The target was 6,7-dimethyl-8-ribityllumazine synthase from Dehalococcoides mccartyi: MGKEFSGVLNGQGLKIALVVSRFNEFITSKLLSGAKDSLERHGVSADNTDVAWVPGAFEIPLVAQKLAKSGRYDAVVCLGAVIRGSTPHFEYVSSEVSKGIARVGLDAGLPVIFGVITADSIEQAIERAGTKMGNKGFDAATQAIEVANLMKNLT

The starting binder was a nanobody (VHH): QVQLQESGGGLVQPGGSLRLSCAASGFTSSYGAMNWVRQAPGEGREWVSSIRLNNGYTYYADSVKGRFTIARDNVKNTLYLLMDSLKSDDTAVYYCARRPGLARGGVEYIDSWGQGTQVTVSS

The two are predicted to dock like this:
């Protein structure tokens, strides 16, 4: 019988970094609030949560890499909003951000979670940064806890 | 169960060098970090250095940067601490320790400890 591996949603003892883009802050501030809510509800103390603000989503991978390689964290959560019509060069930015975040996680060997909204409209972005049940920041932080704990269980 | 056994401690003159070894067995995961932690007489335990198991990244306390080097032999599953330019302040029992997470600093969340090896730097 093969093993089944999973991560529990207990954040006690985890140290988490949040990287948040300032561009489209009316959305990203809601993503940050959602992420903090999830971390608190799952037992990650505020003292174990650090926040780094970056100018825009394009700067997220570089800063996430520095944090992921620092040795201070068990996971990094990336929060941003790339909105068609609001973000110049939408398709280029959305592609480079998603690829960059994925590469950081693979290179650093720890969870680096994609919590960036890529949306076709401002209204669509608002819907994904809404209530805590529909907040991408909340979901990304929850995933970070699960994956960090999953990684501890893998042999 | 995880078993850690340190060796290589001893008496050395200021400015001298030592190499500590830690034989490790019983690991079931390549996630987390191996650590050196020291305890001077009458003091608490002080984190010294870490190496991540999955990628080999190394981290050092400010008090030892440039003087100490952590290394790991992946084949023998042996952790080393190469100590150069030793000072009297480095006198301590040195422990090999496993942290199942990737964060460094302090002694929180260490789940396995060795017995320790004494390092004495005579004035």
């Amino acid at each position: 019988m093969g093993k089944e591996f999973s991560g529990v949603l207990n954040g006690q003892g985890l140290k988490i970094a949040l990287v948040v883009s300032r561009f489209n802050e009316f959305i990203t501030s809601k993503l940050l609030s959602g992420a903090k809510d999830s971390l608190e509800r799952h037992g990650v103390s505020a003292d174990n949560t650090d926040v780094a603000w970056v100018p825009g989503a394009f700067e997220i991978p570089l800063v996430a890499q520095k944090l992921a390689k620092s040795g201070r964290y068990d996971a990094v959560v990336c929060l941003g909003a790339v909105i068609r019509g609001s973000t110049p060069h939408f398709e280029y930015v959305s592609s480079e951000v998603s690829k960059g975040i994925a590469r950081v996680g693979l290179d650093a060997g720890l969870p680096v979670i994609f919590g960036v909204i890529t949306a076709d409209s401002i209204e669509q972005a608002i819907e994904r940064a809404g209530t805590k049940m529909g907040n991408k920041g909340f979901d990304a932080a929850t995933q970070a806890i699960e994956v960090a704990n999953l990684m501890k269980n893998l042999t | 169960q995880v078993q850690l056994q340190e060796s290589g401690g001893g008496l050395v003159q200021p400015g001298g060098s030592l190499r500590l070894s830690c034989a490790a067995s019983g690991f079931t995961s390549s996630y987390g970090a191996m650590n050196w932690v020291r305890q001077a007489p009458g003091e608490g335990r002080e984190w010294v250095s870490s190496i991540r198991l999955n990628n080999g990244y190394t981290y050092y306390a400010d008090s030892v940067k440039g003087r100490f080097t952590i290394a790991r032999d992946n084949v023998k599953n042996t952790l080393y601490l190469l100590m150069d330019s030793l000072k009297s302040d480095d006198t301590a029992v040195y422990y090999c320790a496993r942290r199942p997470g990737l964060a460094r600093g302090g002694v929180e969340y260490i789940d396995s400890w060795g017995q320790g090896t004494q390092v004495t730097v005579s004035s």

The target site combined helical residues, including Ala68 to Ser70, Asp107, Ala108, Met151 and Lys152, with Lys15 on a strand and loop residues such as Gly13, Gly71 to Asp74 and Gly109 to Pro111. Numbering ran sequentially along each chain, without an antibody scheme. All structures and effects on binding were computed, not measured, with each verdict resting on a model's rating of the interface.

The starting nanobody, which could not be placed confidently on the target, served as the baseline. The first candidate changed tyrosine 31 to valine in the binding loop CDR1 and tyrosine 109 to asparagine in CDR3, and it ranked worse. Two aromatic rings were removed together, and without a reliable pose neither replacement could be singled out.

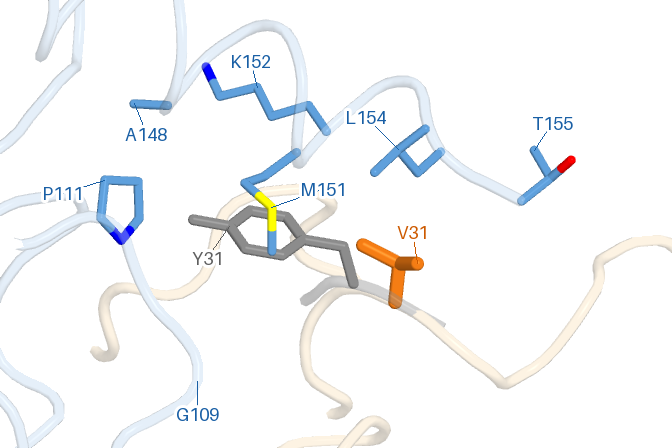
Binder tyrosine 31 to valine near target Pro111, Met151 and Lys152, with the old side chain gray, the new one orange and target residues blue. These views use one predicted model apiece and draw its polar contacts as dashes; the description keeps to bonds found in a majority of the models.

Changing arginine 104 to glutamate in CDR3 scored below the baseline. This reversed a charge, but the binder's placement remained too uncertain to identify a partner for it.

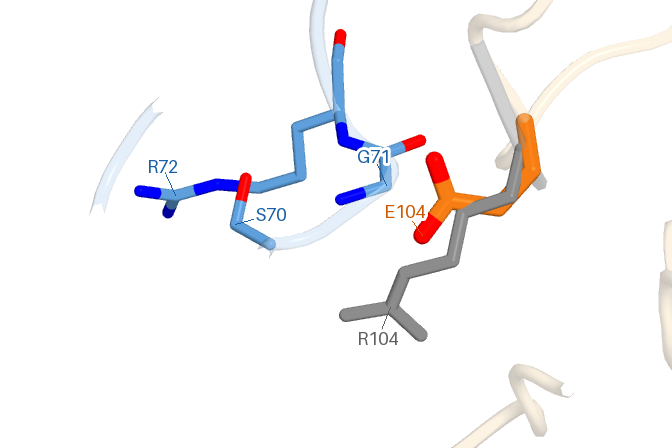
Binder arginine 104 to glutamate, with target Ser70, Gly71 and Arg72.

In CDR2, asparagine 54 to serine was inferior by the score. Serine kept the position polar with a shorter reach, though no dependable contacts showed whether that mattered.

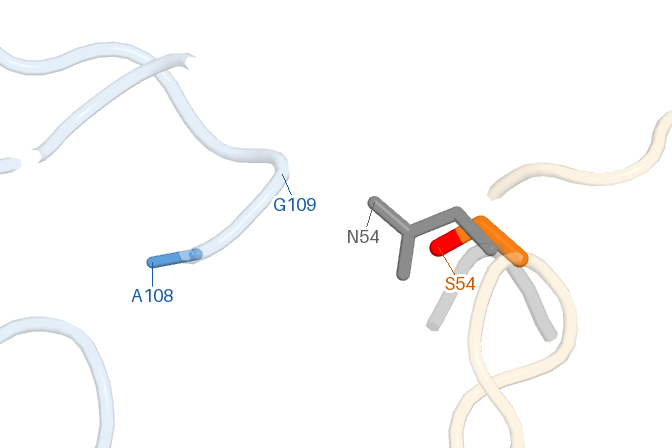
Binder asparagine 54 to serine, with target Ala108 and Gly109.

Tyrosine 31 to lysine ranked worse. A flexible, charged chain took the place of the CDR1 ring, and the pose stayed unresolved.

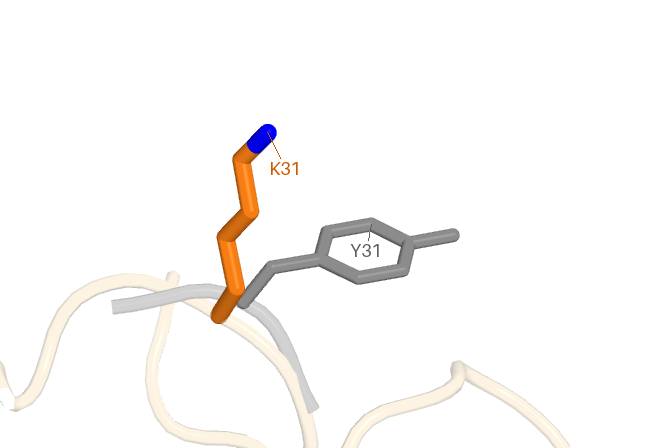
Binder tyrosine 31 to lysine, with the old binder overlaid on the new pose and no target residue close enough to draw.

The candidate carrying tyrosine 57 to threonine in CDR2 scored below the baseline. It retained a hydroxyl but lost the broad aromatic surface, again without a trustworthy interface to interpret.

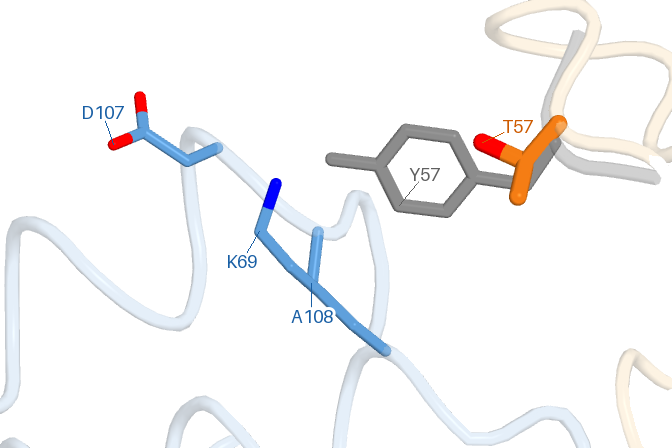
Binder tyrosine 57 to threonine, with target Lys69, Asp107 and Ala108.

Nearby in CDR2, tyrosine 59 to leucine ranked worse. Leucine offered hydrophobic bulk without a hydrogen-bonding group, but the uncertain placement left the cause open.

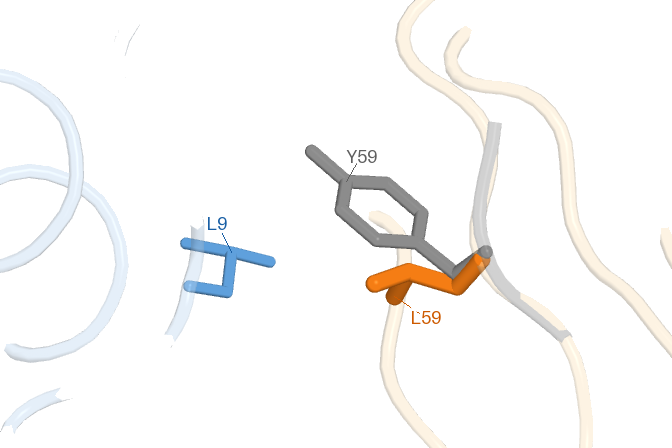
Binder tyrosine 59 to leucine near target Leu9, with the old binder overlaid on the new pose.

Leucine 102 to isoleucine in CDR3 was inferior by the score. The replacement merely moved a side-chain branch closer to the backbone, and no reliable contacts explained the decline.

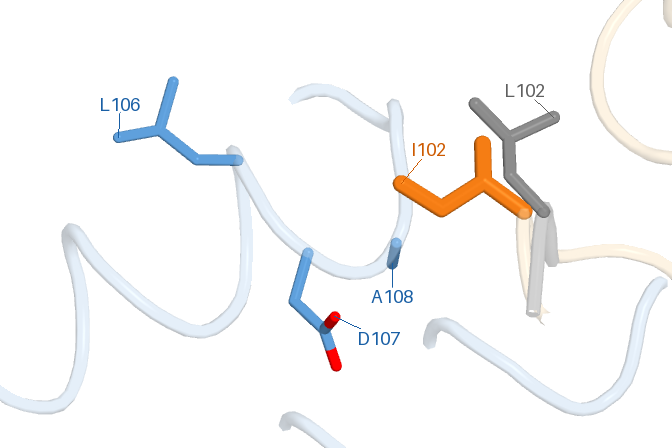
Binder leucine 102 to isoleucine near target Leu106, Asp107 and Ala108, with the old binder overlaid on the new pose.

Pairing serine 29 to lysine with leucine 102 to lysine scored below the baseline. CDR1 and CDR3 each gained a positive charge, and the binder still had no convincing orientation.

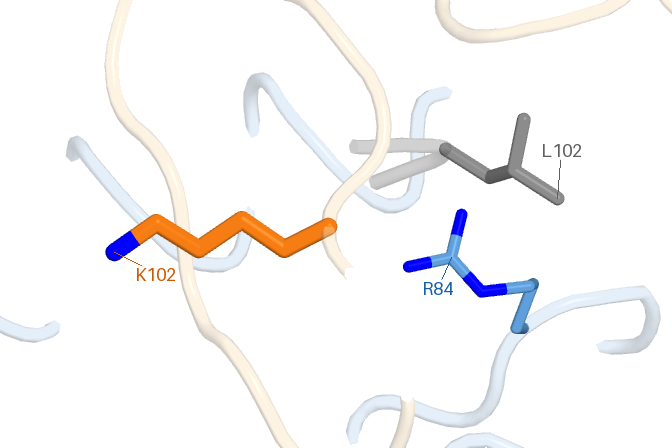
Binder leucine 102 to lysine near target Arg84, with the old binder overlaid on the new pose.

Together, tyrosine 31 to phenylalanine and asparagine 54 to threonine ranked worse. Both replacements were fairly conservative, but their effects could be neither separated nor traced to a credible pose.

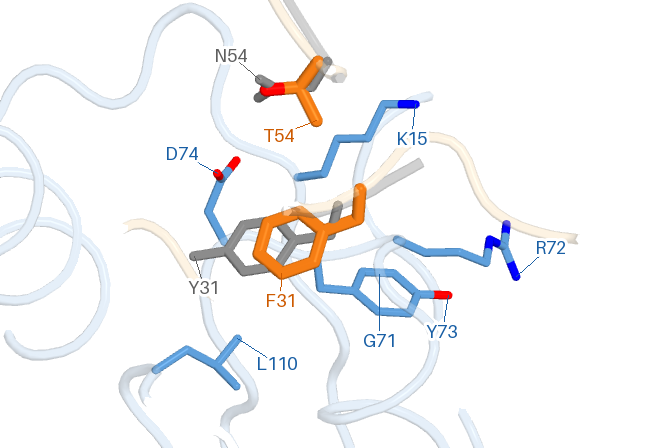
Binder tyrosine 31 to phenylalanine and asparagine 54 to threonine near target Lys15, Gly71 to Asp74 and Leu110, with the old binder overlaid on the new pose.

Tyrosine 109 to asparagine, on its own, ranked far better and became the baseline. The binder now had a confident pose, in which its Asn109 hydrogen-bonded to the backbone of target Gly13. A small polar side chain may have fitted beside this loop more easily than a bulky ring. The first candidate had carried the same replacement, so its valine at binder position 31 had apparently cancelled the benefit.

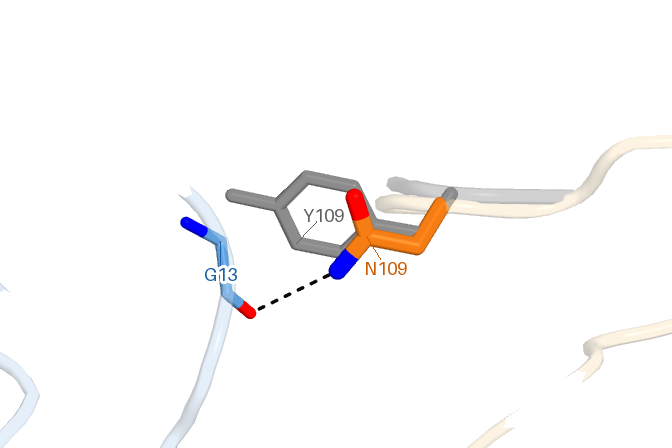
Binder tyrosine 109 to asparagine, with target Gly13.

Tyrosine 59 to valine scored far below this baseline. Binder Tyr59 had hydrogen-bonded to the backbone of target Lys69 and rested against Ser70 and Gly71. With valine, confidence in the pose disappeared, suggesting that tyrosine's reach and hydroxyl helped anchor CDR2.

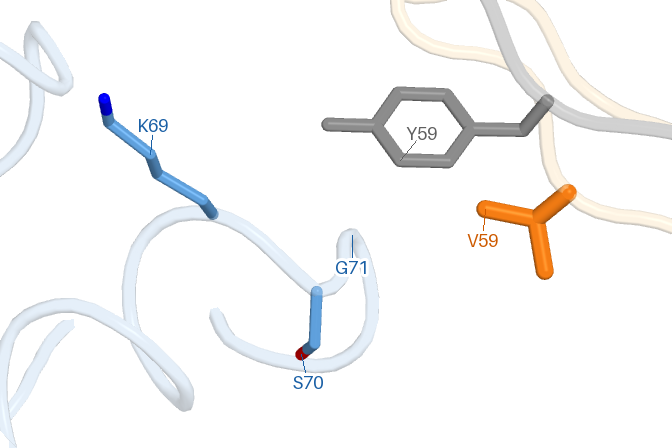
Binder tyrosine 59 to valine, with target Lys69, Ser70 and Gly71.

Arginine 104 to valine was superior by the score and was carried forward. Binder Arg104 had pressed against target Gly71 and Arg72, bringing two positive charges close. Valine preserved both the packing and the backbone-to-backbone hydrogen bond with Gly71, while binder Arg52 gained hydrogen bonds to the backbones of target Ala68 and Tyr73. Relief from repulsion plausibly helped. Charge alone did not explain the earlier glutamate result, however, so a compact neutral residue may have been preferable, although glutamate was tried only before the binder had a settled pose.

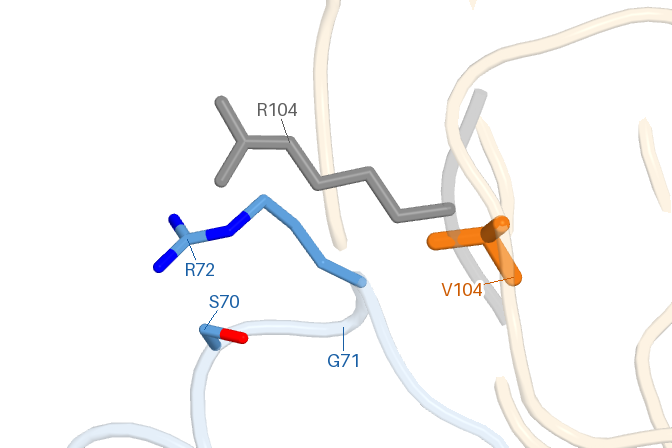
Binder arginine 104 to valine, with target Ser70, Gly71 and Arg72.

Glycine 101 to leucine in CDR3 ranked worse. Glycine had only grazed target Asp74 and Lys152, whereas leucine packed against both and against Leu14. The extra contact did not explain the decline; perhaps leucine crowded the charged groups or restricted a loop shape that glycine allowed.

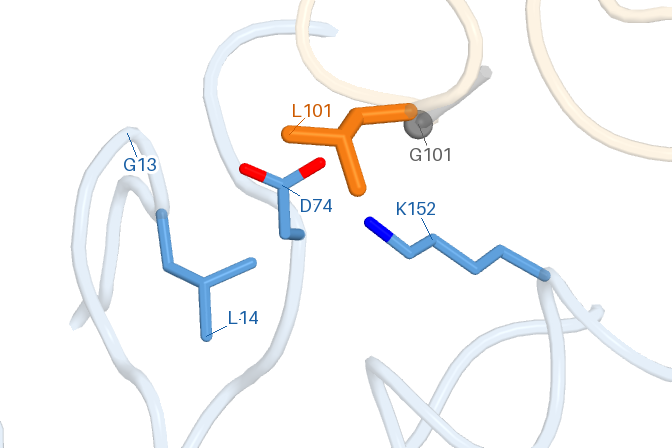
Binder glycine 101 to leucine, with target Gly13, Leu14, Asp74 and Lys152.

A candidate combining tyrosine 57 to glutamine and tyrosine 59 to tryptophan was far inferior by the score. Binder Gln57 scarcely reached target Lys69, where tyrosine had packed. Binder Trp59 still lay against target Ser70 and Gly71, but the hydrogen bond shifted from the backbone of Lys69 to that of Ser70. Binder Arg52 also lost its bonds to target Ala68 and Tyr73, and binder Asn55 its bond to the backbone of target Ala108. This disturbance of CDR2 seemingly outweighed gains by binder Arg99, which formed a salt bridge with target Asp74 and a hydrogen bond to the Gly13 backbone. Neither replacement could be blamed alone.

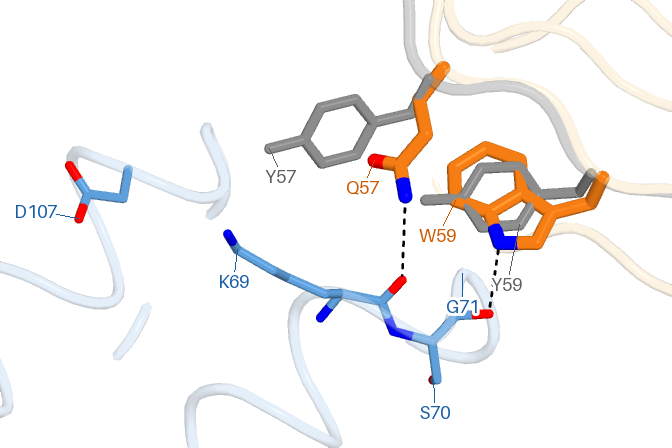
Binder tyrosine 57 to glutamine and tyrosine 59 to tryptophan, with target Lys69, Ser70, Gly71 and Asp107.

Leucine 102 to glutamine with glutamate 108 to aspartate, both in CDR3, scored above the baseline and replaced it. Like leucine, binder Gln102 lay against target Leu110 and bonded through its own backbone to target Asp74, but it added a hydrogen bond to the backbone of target Gly109. Binder Asp108 formed a salt bridge with target Lys15, which the longer glutamate had only brushed. Either gain might have offset the loss of the bond between binder Arg52 and target Tyr73.

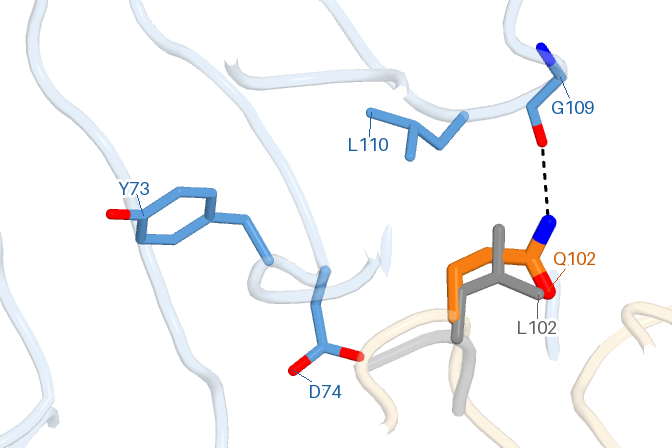
Binder leucine 102 to glutamine, with target Tyr73, Asp74, Gly109 and Leu110.

Glutamine 102 to valine with asparagine 109 to aspartate ranked about level with the baseline, which was retained. Binder Val102 kept the backbone bond to target Asp74 and packed against Asp74 and Leu110, but lost the bond to target Gly109. Binder Asp109 still touched target Gly13 without hydrogen-bonding to it. Those two bonds may have contributed little, or other effects may have compensated.

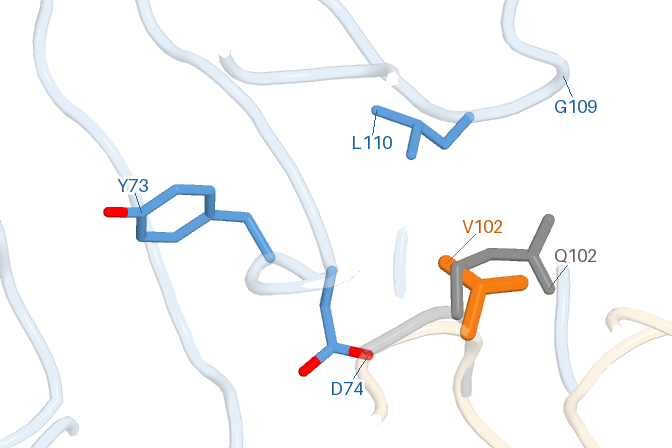
Binder glutamine 102 to valine, with target Tyr73, Asp74, Gly109 and Leu110.

The best design overall carried leucine 102 to glutamine, arginine 104 to valine, glutamate 108 to aspartate and tyrosine 109 to asparagine. It ranked far better than the start, with a confident predicted interface and this sequence: QVQLQESGGGLVQPGGSLRLSCAASGFTSSYGAMNWVRQAPGEGREWVSSIRLNNGYTYYADSVKGRFTIARDNVKNTLYLLMDSLKSDDTAVYYCARRPGQAVGGVDNIDSWGQGTQVTVSS

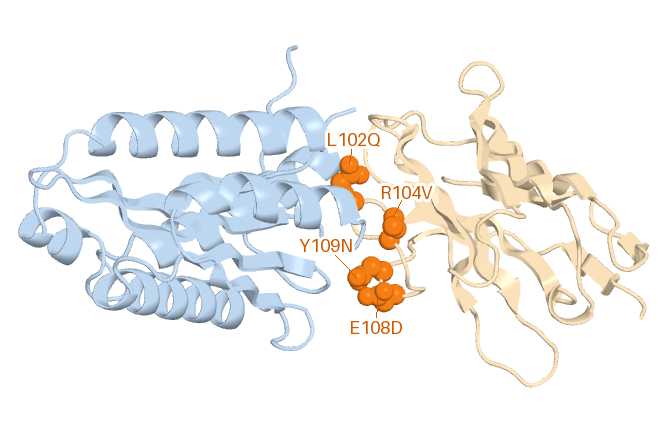
The whole final complex, with the target pale blue, the binder pale orange and side chains that differ from the start shown as orange spheres.

The predictions favored a binder that hydrogen-bonded to the target's exposed backbone and respected its local charges. In CDR3, that meant above all a small polar residue at 109, along with a compact neutral one at 104 and glycine at 101. Binder Gln102 and Asp108 were favored as a pair, though 102 appeared to allow some variation. Salt bridges joined binder Asp108 to target Lys15 and binder Arg99 to target Asp74.

Elsewhere, the predictions favored keeping the binder's tyrosines: 31 against target Met151 and Lys152, 57 against target Lys69, and 59 along target Lys69 to Gly71. The binder's polar Arg52, Asn54 and Asn55 supplied further bonds to the target backbone. The changes to avoid for predicted binding were replacing those tyrosines, putting bulk at binder positions 101 or 109, and placing a positive charge beside target Arg72.